Biochemist: Our target is a DUF3316 domain-containing protein from an unclassified Vibrio, possibly just one domain of it, and the binder is a nanobody. Residues are numbered sequentially along each chain, not by an antibody scheme.
Target sequence: MKTLLTIAMTGLVLSTSVFAGTSLLKSETEFRSEGYATQDQAYEAGFDIADELKAASNSQLKFQLPTTLNGQIQKVAIEEVEVSLEEFSAQRGEVQYRAIVDVDYSYTVKESNNS
Starting nanobody: QVQLQESGGGLVQAGGSLRLSCAASGTTLILASKGWYRQAPGKEREFVATIGIGGKTDYADSVKGRFTISRDNAKNTVYLQMNSLKPEDTAVYYCAVELNYRGGYTYWGQGTQVTVSS

Modelled complex:
């Protein structure tokens, strides 16, 4: 059983707030926990992931979160984190739960307006 | 770039213990699945242990009860405590890290030799 699947789904909303050659971009992604036998276990894992994101430094966020390929990423900020559960089964008669951690974030880019 | 460095390997007598460490250089990897694999001469690389993003662990049957995987996210390090070592545990041990934002790509360390003498 492969419990290490991590799926990121990214949406990009471009903000054209131009200030000193800096653009503000908004995006979203999600992280998925392993499967757990109970909903309480899955929620606990999901909120542990959320806590790690909220405690992460700017350099950790820049490396761990999807961003545009264009420009120099300056700041990354977590805007909102929501934990929900997904019920799934990989084998007949076995039901498991995983946490889905939906992350809304923003970042600033210095490049396309002032390269 | 992600670079992984294993340490803690060496020569040990059967029944002994070793603790392997794997540190990522450059940046801290907080949202990654981490694991240990090993390869003995003339054999295929085999799974040893993993710890997932949420902290759930899994082990190969051959090491259950003897090996313990753990992590220290503040130090960006994953560990493998190996107890009750046997000559058949002799192998090069590799750290592996899987990142979701790079399509689930797996990064590998260079490996550390563990030799268990009888």
């Amino acid at each position: 059983m492969k419990t290490l699947l991590t799926i990121a789904m990214t949406g990009l909303v471009l903000s054209t707030s131009v200030f000193a050659g800096t653009s503000l971009l908004k995006s979203e992604t999600e992280f998925r926990s392993e499967g757990y036998a109970t909903q309480d276990q899955a929620y606990e894992a999901g909120f542990d992931i959320a806590d790690e994101l909220k405690a992460a430094s700017n350099s950790q966020l820049k490396f761990q979160l999807p961003t545009t390929l264009n420009g120099q990423i300056q700041k990354v900020a977590i805007e909102e984190v929501e934990v929900s559960l997904e019920e799934f089964s990989a084998q007949r008669g076995e039901v498991q739960y995983r946490a889905i951690v939906d992350v809304d974030y923003s970042y600033t880019v210095k490049e396309s307006n002032n390269s | 770039q992600v670079q992984l460095q294993e340490s803690g390997g060496g020569l040990v007598q059967a029944g002994g213990s070793l603790r392997l460490s794997c540190a990522a250089s450059g940046t801290t990897l907080i949202l990654a699945s981490k694991g240990w694999y090993r390869q003995a001469p003339g054999k295929e690389r085999e799974f040893v242990a993993t710890i997932g993003i949420g902290g759930k662990t899994d082990y190969a049957d051959s090491v259950k009860g003897r090996f313990t995987i753990s992590r220290d996210n503040a130090k960006n390090t994953v560990y493998l405590q190996m107890n009750s070592l046997k000559p058949e545990d002799t192998a090069v041990y590799y750290c592996a890290v899987e990142l979701n934002y790079r399509g689930g790509y797996t990064y590998w360390g260079q490996g550390t030799q563990v030799t268990v003498s009888s």
What does the site look like?

Structural biologist: It is greasy with an acidic rim. Target helices supply Ile49, Glu52, Leu53, Gln60, Phe63 and Gln64, a strand supplies Phe31, and loops add Glu34, Tyr36 and Pro66. In the starting model, the binder's CDR1 covers Phe63 and reaches Ile49 and Leu53, CDR2 sits by Glu34 and Tyr36, and CDR3 touches Phe31, Gln64 and Pro66. Both the structures and the verdicts here are a prediction model's reading of the interface; nothing was measured at the bench.

Biochemist: The first trial combines Leu29Phe in CDR1 with Asn100Gln/Tyr101Arg in CDR3. Leu29 lies against the target's Phe63, Asn100 against Phe31, and Tyr101 against Gln64 and Pro66. How would binding to the target shift if the binder took on all three?

Structural biologist: It would probably strengthen, and by a lot, so all three enter the baseline. Phe29 stays on the target's Phe63. Gln100 touches Phe31 and Arg32 and hydrogen-bonds to Arg32's backbone, while Arg101 does the same to Phe63's backbone. The longer polar side chains may help by reaching these backbone groups, but the trial can't divide the credit.

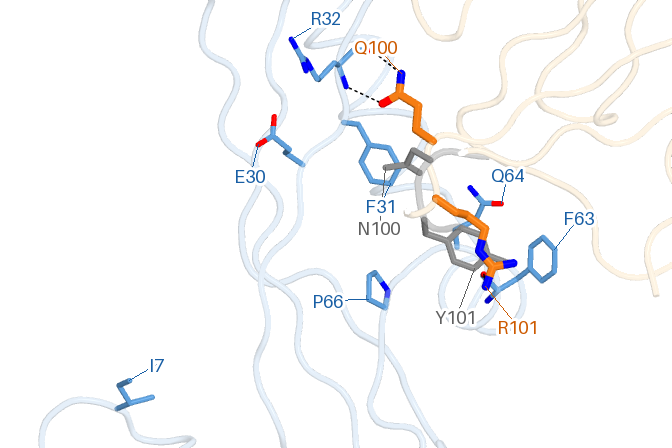
Close-up of Asn100Gln and Tyr101Arg near the target's Phe31, Arg32, Phe63, Gln64 and Pro66, with old side chains gray, new ones orange and target residues blue. Dashes in these pictures mark polar contacts in a single prediction; the text follows the consensus of the predictions, so the two can differ.

Biochemist: Next is Thr28Ile in CDR1. Thr28 now hydrogen-bonds to the target's Gln60. Which direction does binding move?

Structural biologist: Downward, by prediction, so the baseline keeps Thr28. Ile28 only grazes Gln60, and neighbouring Ile30 and Leu31 lose contacts with the target's Glu52. The likely reason is polarity: isoleucine's side chain can't hydrogen-bond to Gln60.

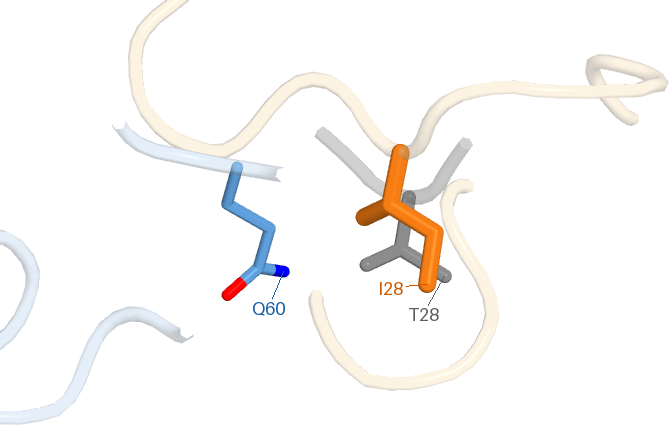
Close-up of Thr28Ile beside the target's Gln60.

Biochemist: In CDR2, Ile53 rests on the target's Ile49, and its backbone hydrogen-bonds to Glu34. Is the interaction with the target likely to be reinforced by Ile53Pro?

Structural biologist: No, it is likely undermined, and severely. The model finds no placement of the binder it trusts, so there are no new contacts to read and the cause stays open. The baseline keeps Ile53.

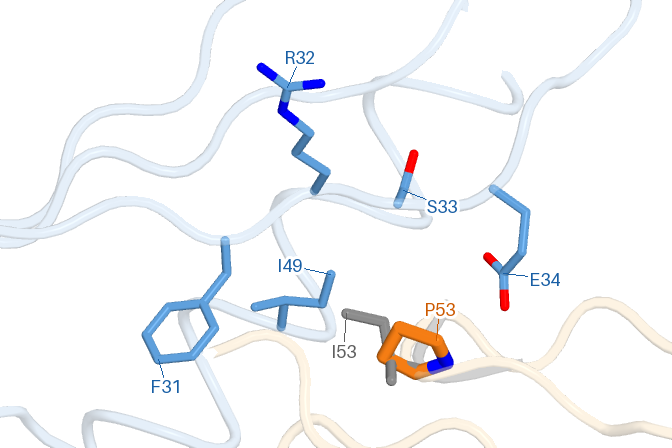
Close-up of Ile53Pro near the target's Phe31, Glu34 and Ile49.

Biochemist: Now Ile53Pro comes with Gln100Leu. Gln100 is the CDR3 residue touching the target's Phe31 and Arg32. How's binding affected by the pair?

Structural biologist: Positively, the model expects, and both are carried forward. The binder shifts on the target. Pro53 now nestles against Asp48, Ile49 and Glu52, and Leu100 against Phe31 and Ile49, with a backbone-to-backbone hydrogen bond to Arg32. Thr28 and Gly54 give up hydrogen bonds. Greasy Leu100 probably suits Phe31 and Ile49. Proline failed without it, so the two may depend on each other, though Leu100 alone is untested.

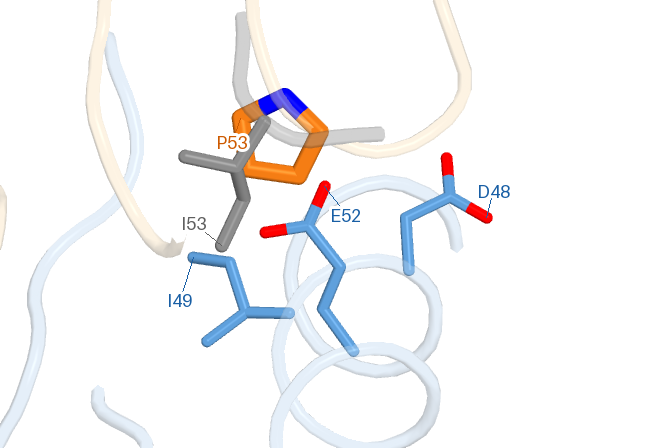
Close-up of Ile53Pro near the target's Asp48, Ile49 and Glu52, with the old binder laid onto the new pose.

Biochemist: In that shifted pose, Lys56 of CDR2 lies against the target's Glu44 and Ala45 and forms salt bridges with Glu44 and Asp48. Does binding survive Lys56Thr intact?

Structural biologist: No, it weakens greatly in the prediction, and Lys56 stays in the baseline. No dependable pose comes back. Threonine is shorter and uncharged, so it presumably can't replace lysine's pairing with the two acids.

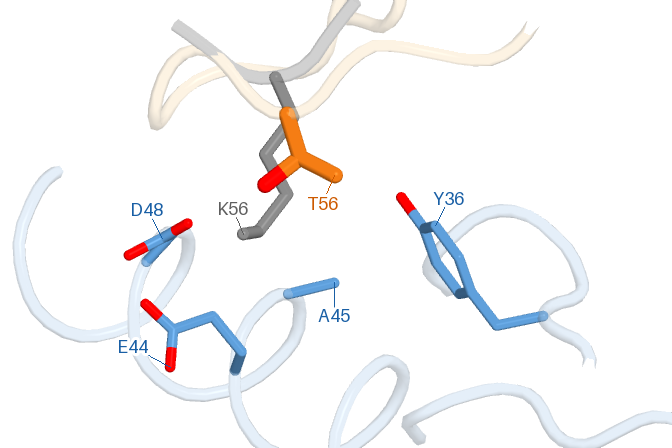
Close-up of Lys56Thr near the target's Glu44, Ala45 and Asp48.

Biochemist: Glu98 in CDR3 sits close to the target's Glu34, negative beside negative. Does Glu98Arg weaken the interaction between the binder and the target?

Structural biologist: No, the interaction is predicted to tighten, and Arg98 joins the baseline. It forms a salt bridge with Glu34. Swapping a likely repulsion for an attraction is the natural explanation.

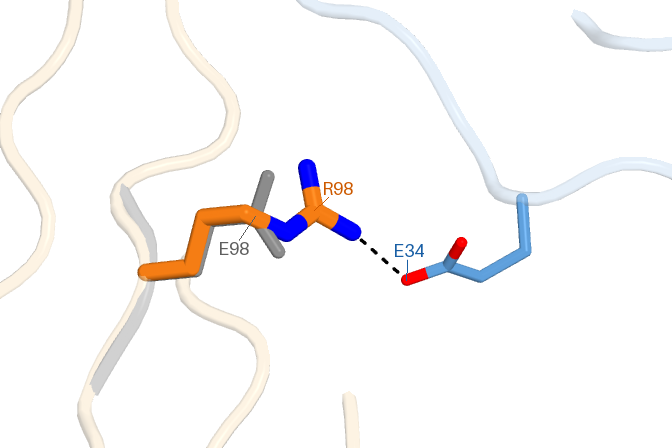
Close-up of Glu98Arg beside the target's Glu34.

Biochemist: Leu100 currently touches the target's Ile49 and shares a backbone-to-backbone hydrogen bond with Arg32. How would binding shift if the binder took on Leu100Asn?

Structural biologist: It would likely weaken, and by a wide margin, so the baseline keeps Leu100. The modelled pose is no longer reliable. A polar side chain is probably a poor partner for greasy Ile49.

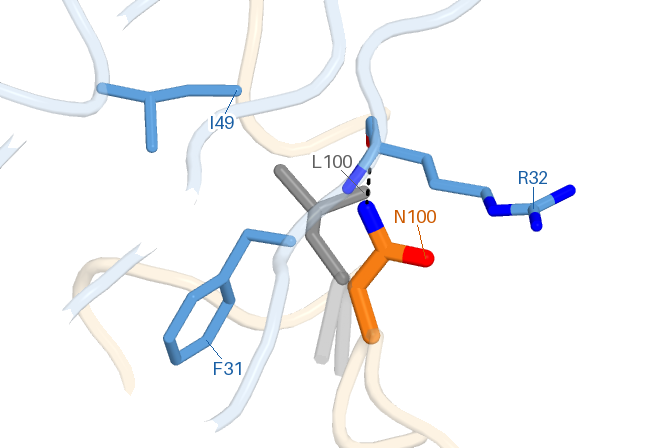
Close-up of Leu100Asn near the target's Phe31, Arg32 and Ile49.

Biochemist: Another pair: Thr28Ile/Pro53Lys. In the current baseline Thr28 makes only marginal contact with the target's Gln60, while Pro53 sits on Asp48, Ile49 and Glu52. Which direction does binding move?

Structural biologist: Far downward, by prediction, so neither is kept. The model can't settle the binder on the target. Lysine's charge could suit the nearby acids, yet that evidently isn't enough; the pair alone doesn't show which substitution does the harm.

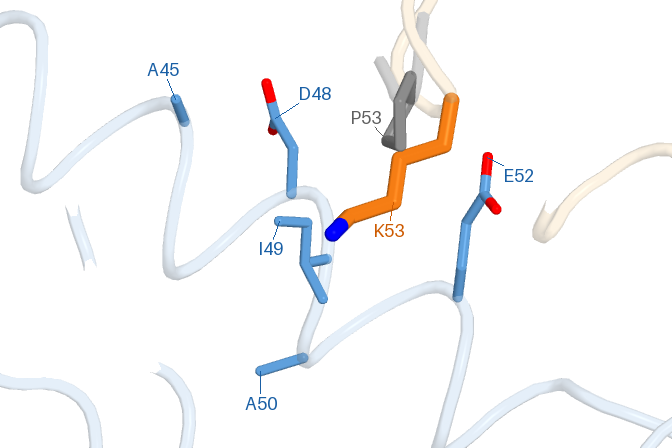
Close-up of Pro53Lys near the target's Asp48, Ile49 and Glu52, with the variant laid onto the earlier design's pose.

Biochemist: Then Lys56Asn/Leu100Val. Lys56 still pairs with the target's Glu44 and Asp48, and Leu100 still covers Ile49. Is the interaction likely to be reinforced?

Structural biologist: No, it is likely undermined, again heavily, and the baseline stands. No trustworthy pose emerges. Losing lysine's positive charge probably contributes, in line with Lys56Thr, but valine's share can't be separated.

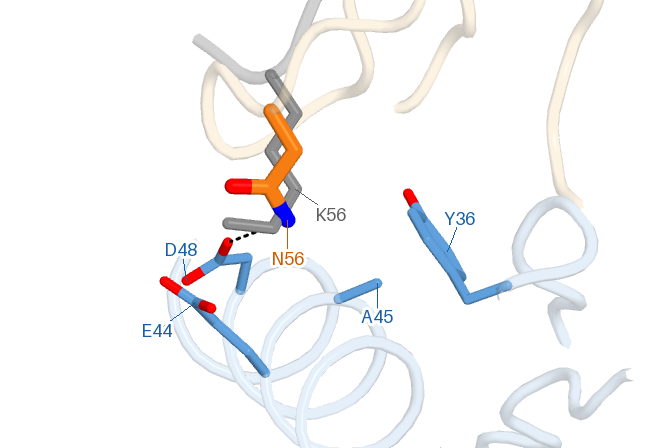
Close-up of Lys56Asn near the target's Glu44, Ala45 and Asp48.

Biochemist: Ile30 in CDR1 touches the target's Gln60 and Gln64, and its backbone hydrogen-bonds to Gln64. How's binding affected by Ile30Phe?

Structural biologist: Negatively, the model suggests, though this isn't a collapse. Ile30 stays. Phe30 keeps the backbone hydrogen bond and both glutamines, and adds Glu52, Ala56 and Leu61. Those broader contacts don't explain the decline.

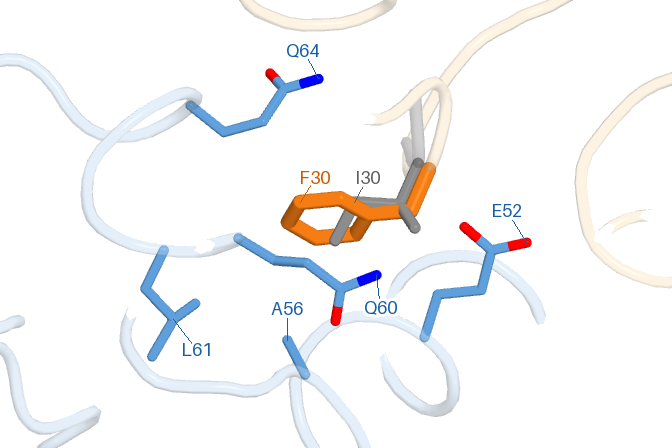
Close-up of Ile30Phe near the target's Glu52, Ala56, Gln60, Leu61 and Gln64.

Biochemist: Arg101 in CDR3 now lies along the target's Thr29, Phe31 and Pro66, and its side chain hydrogen-bonds to Gln64's backbone. Does binding survive Arg101Phe intact?

Structural biologist: No, it is predicted to weaken badly, so Arg101 remains. The pose loses the model's confidence. Phenylalanine could still offer greasy contact but can't make the side-chain hydrogen bond, which may be the cost.

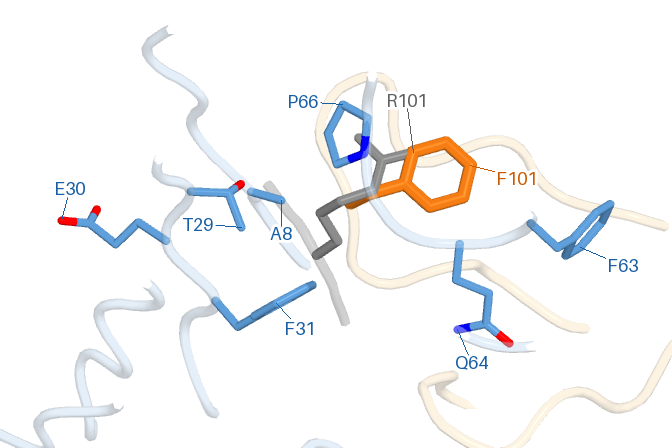
Close-up of Arg101Phe near the target's Thr29, Phe31, Gln64 and Pro66.

Biochemist: Back to CDR2, where Pro53 touches the target's Asp48, Ile49 and Glu52. Does Pro53Tyr weaken the interaction between the binder and the target?

Structural biologist: Yes, it weakens the interaction considerably in the prediction, and proline stays. Tyr53 keeps Ile49 and gains a hydrogen bond to Glu52. Elsewhere, though, Arg98 loses its salt bridge with Glu34, Leu100 its backbone hydrogen bond to Arg32, and Lys56 its contact with Ala45. Tyrosine's bulk may disturb the fit.

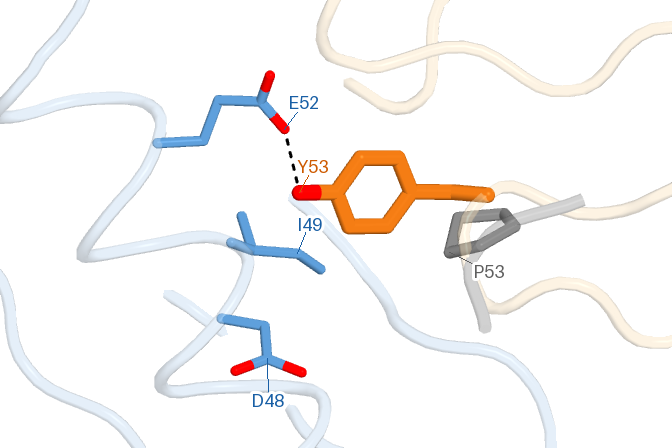
Close-up of Pro53Tyr near the target's Asp48, Ile49 and Glu52, with the old binder laid onto the new pose.

Biochemist: Thr28Ile returns, now alone on the current baseline, where Thr28 barely reaches the target's Gln60. How would binding shift?

Structural biologist: It would probably strengthen, and Ile28 is carried forward. It rests on the target's Phe63, while the backbones of Gly26 and Thr27 gain hydrogen bonds to Gln60 and Gln64. Phe29 and Leu99 leave Phe63 in exchange. Greasy isoleucine likely suits Phe63, and here threonine had no hydrogen bond to lose. Since this baseline also hosted Thr28Ile/Pro53Lys, suspicion for that failure falls on Lys53.

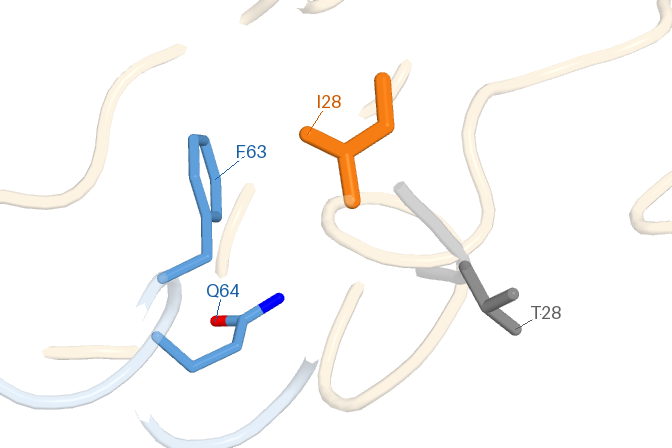
Close-up of Thr28Ile near the target's Phe63 and Gln64, with the old binder laid onto the new pose.

Biochemist: Two CDR3 substitutions come together: Leu100Gln/Arg101Tyr. Leu100 covers the target's Ile49, and Arg101 holds Gln64's backbone and touches Phe31 and Pro66. Which direction does binding move?

Structural biologist: Sharply downward, the model predicts, so both old residues stay. No firm pose survives. Polar Gln100 probably suits Ile49 less well, but the shares can't be split.

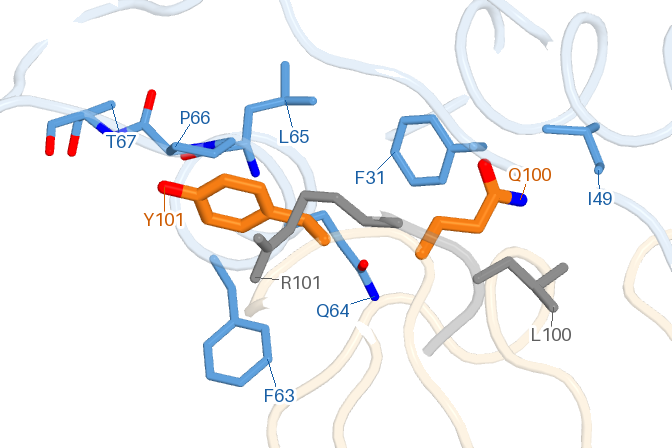
Close-up of Leu100Gln and Arg101Tyr near the target's Phe31, Ile49, Gln64 and Pro66, with the variant laid onto the earlier design's pose.

Biochemist: Consider Thr27Leu/Arg101Leu. Thr27 in CDR1 touches the target's Phe63, with a backbone hydrogen bond to Gln64; Arg101 is placed as before. Is the interaction likely to be reinforced?

Structural biologist: No, it is likely undermined, by a large step, and the baseline is unchanged. The model gives no pose worth reading. Leucine at 101 can't make arginine's side-chain hydrogen bond, a probable factor, while Leu27's effect remains unknown.

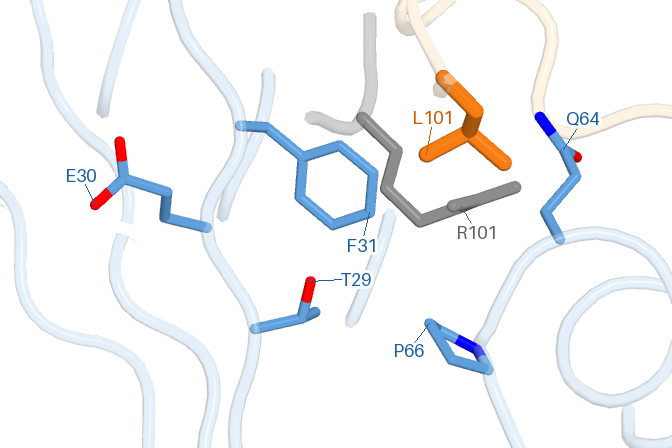
Close-up of Arg101Leu near the target's Thr29, Phe31, Gln64 and Pro66.

Biochemist: A triple: Leu31Pro/Arg102Glu/Tyr107Phe. Leu31 of CDR1 reaches the target's Phe31, Ile49, Glu52, Leu53 and Gln64, with a backbone hydrogen bond to Glu52. In CDR3, Arg102 lies by Glu30 and Tyr107 on Phe63. How's binding affected?

Structural biologist: Negatively, and strongly so in the prediction; none is kept. Pro31 loses Glu52 and Gln64, Glu102 sets a negative charge near the target's Glu30, and Phe107 holds no lasting contact. Ile28 also leaves Phe63. The like charges probably hurt, but the three effects can't be untangled.

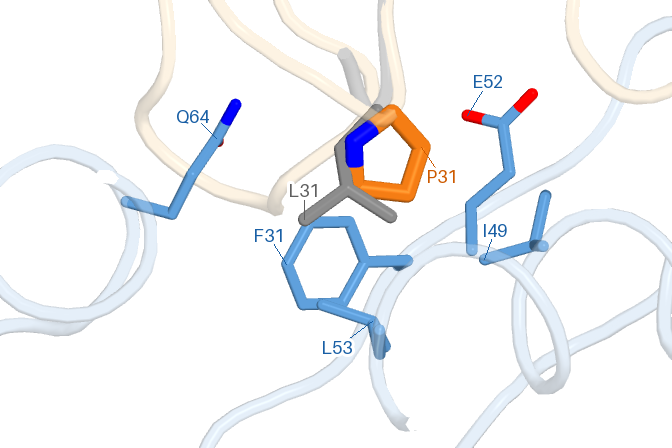
Close-up of Leu31Pro near the target's Phe31, Ile49, Glu52, Leu53 and Gln64.

Biochemist: And Pro53Leu, with proline still against the target's Asp48, Ile49 and Glu52. Does binding survive it intact?

Structural biologist: No, it is expected to weaken markedly, so Pro53 holds its place. Leu53 keeps Ile49 and Glu52 but loses Asp48. Arg102 gains a salt bridge with Glu30, yet Gly26 and Thr27 lose their backbone hydrogen bonds and Ile28 leaves Phe63. As with tyrosine, a bulkier side chain may fit poorly.

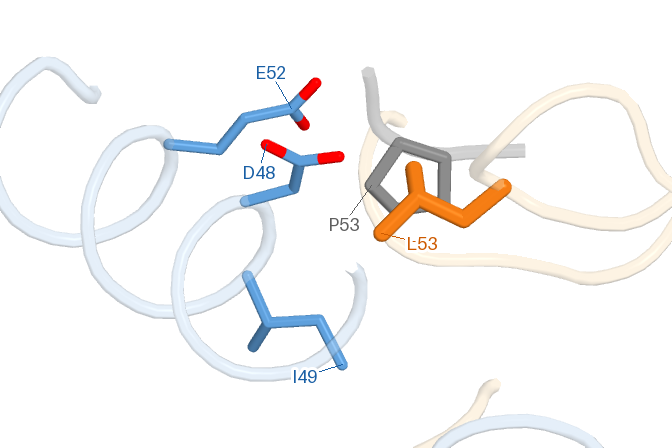
Close-up of Pro53Leu near the target's Asp48, Ile49 and Glu52.

Biochemist: Which design stands at the end?

Structural biologist: The one carrying Thr28Ile, Leu29Phe, Ile53Pro, Glu98Arg, Asn100Leu and Tyr101Arg relative to the start. It is predicted to bind far better than the starting nanobody, with a confident modelled interface.
Final design: QVQLQESGGGLVQAGGSLRLSCAASGTIFILASKGWYRQAPGKEREFVATIGPGGKTDYADSVKGRFTISRDNAKNTVYLQMNSLKPEDTAVYYCAVRLLRRGGYTYWGQGTQVTVSS

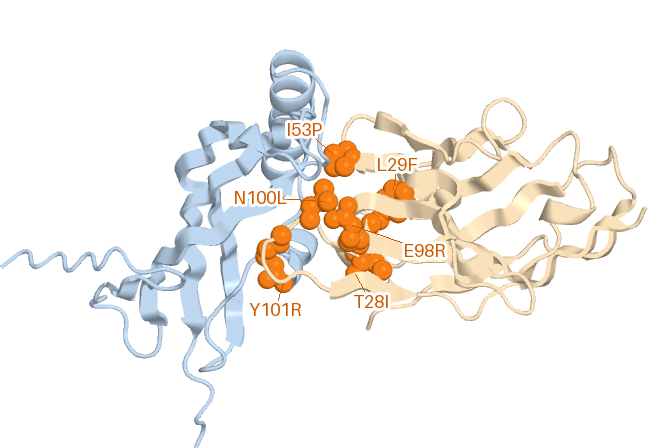
The whole final complex, target pale blue and binder pale orange, with side chains that differ from the start shown as orange spheres.

Biochemist: So what does this target want from a binder?

Structural biologist: The predictions favor greasy side chains over the greasy centre and positive ones around the acidic rim. In CDR1, Ile28 covers the target's Phe63, but its benefit depends on the pose, since the same substitution loses in the earlier one. Ile30 is preferred to phenylalanine, and Leu31 spans Phe31, Ile49 and Leu53, though its replacement was tried only within a triple.

In CDR2, compact Pro53 suits the shifted pose. Leucine and tyrosine each fare much worse there, and lysine probably does too. Lys56 should stay long and positive to meet Glu44 and Asp48: threonine fails alone, asparagine in a pair.

In CDR3, Arg98 answers Glu34. Leu100 suits Ile49, and asparagine there is costly; glutamine and valine also fail, but only in company. Arg101 combines contact with Phe31 and Pro66 and a hydrogen bond to Gln64's backbone. Phenylalanine can't stand in for it, and tyrosine and leucine fail in pairs.

What to avoid, then, is negative charge facing Glu34 and probably Glu30, loss of positive charge at 56, polar side chains over Ile49, and bulk at 53. A substitution is also best judged in its current pose, because Ile28 and Pro53 both change from losing to winning as their surroundings change.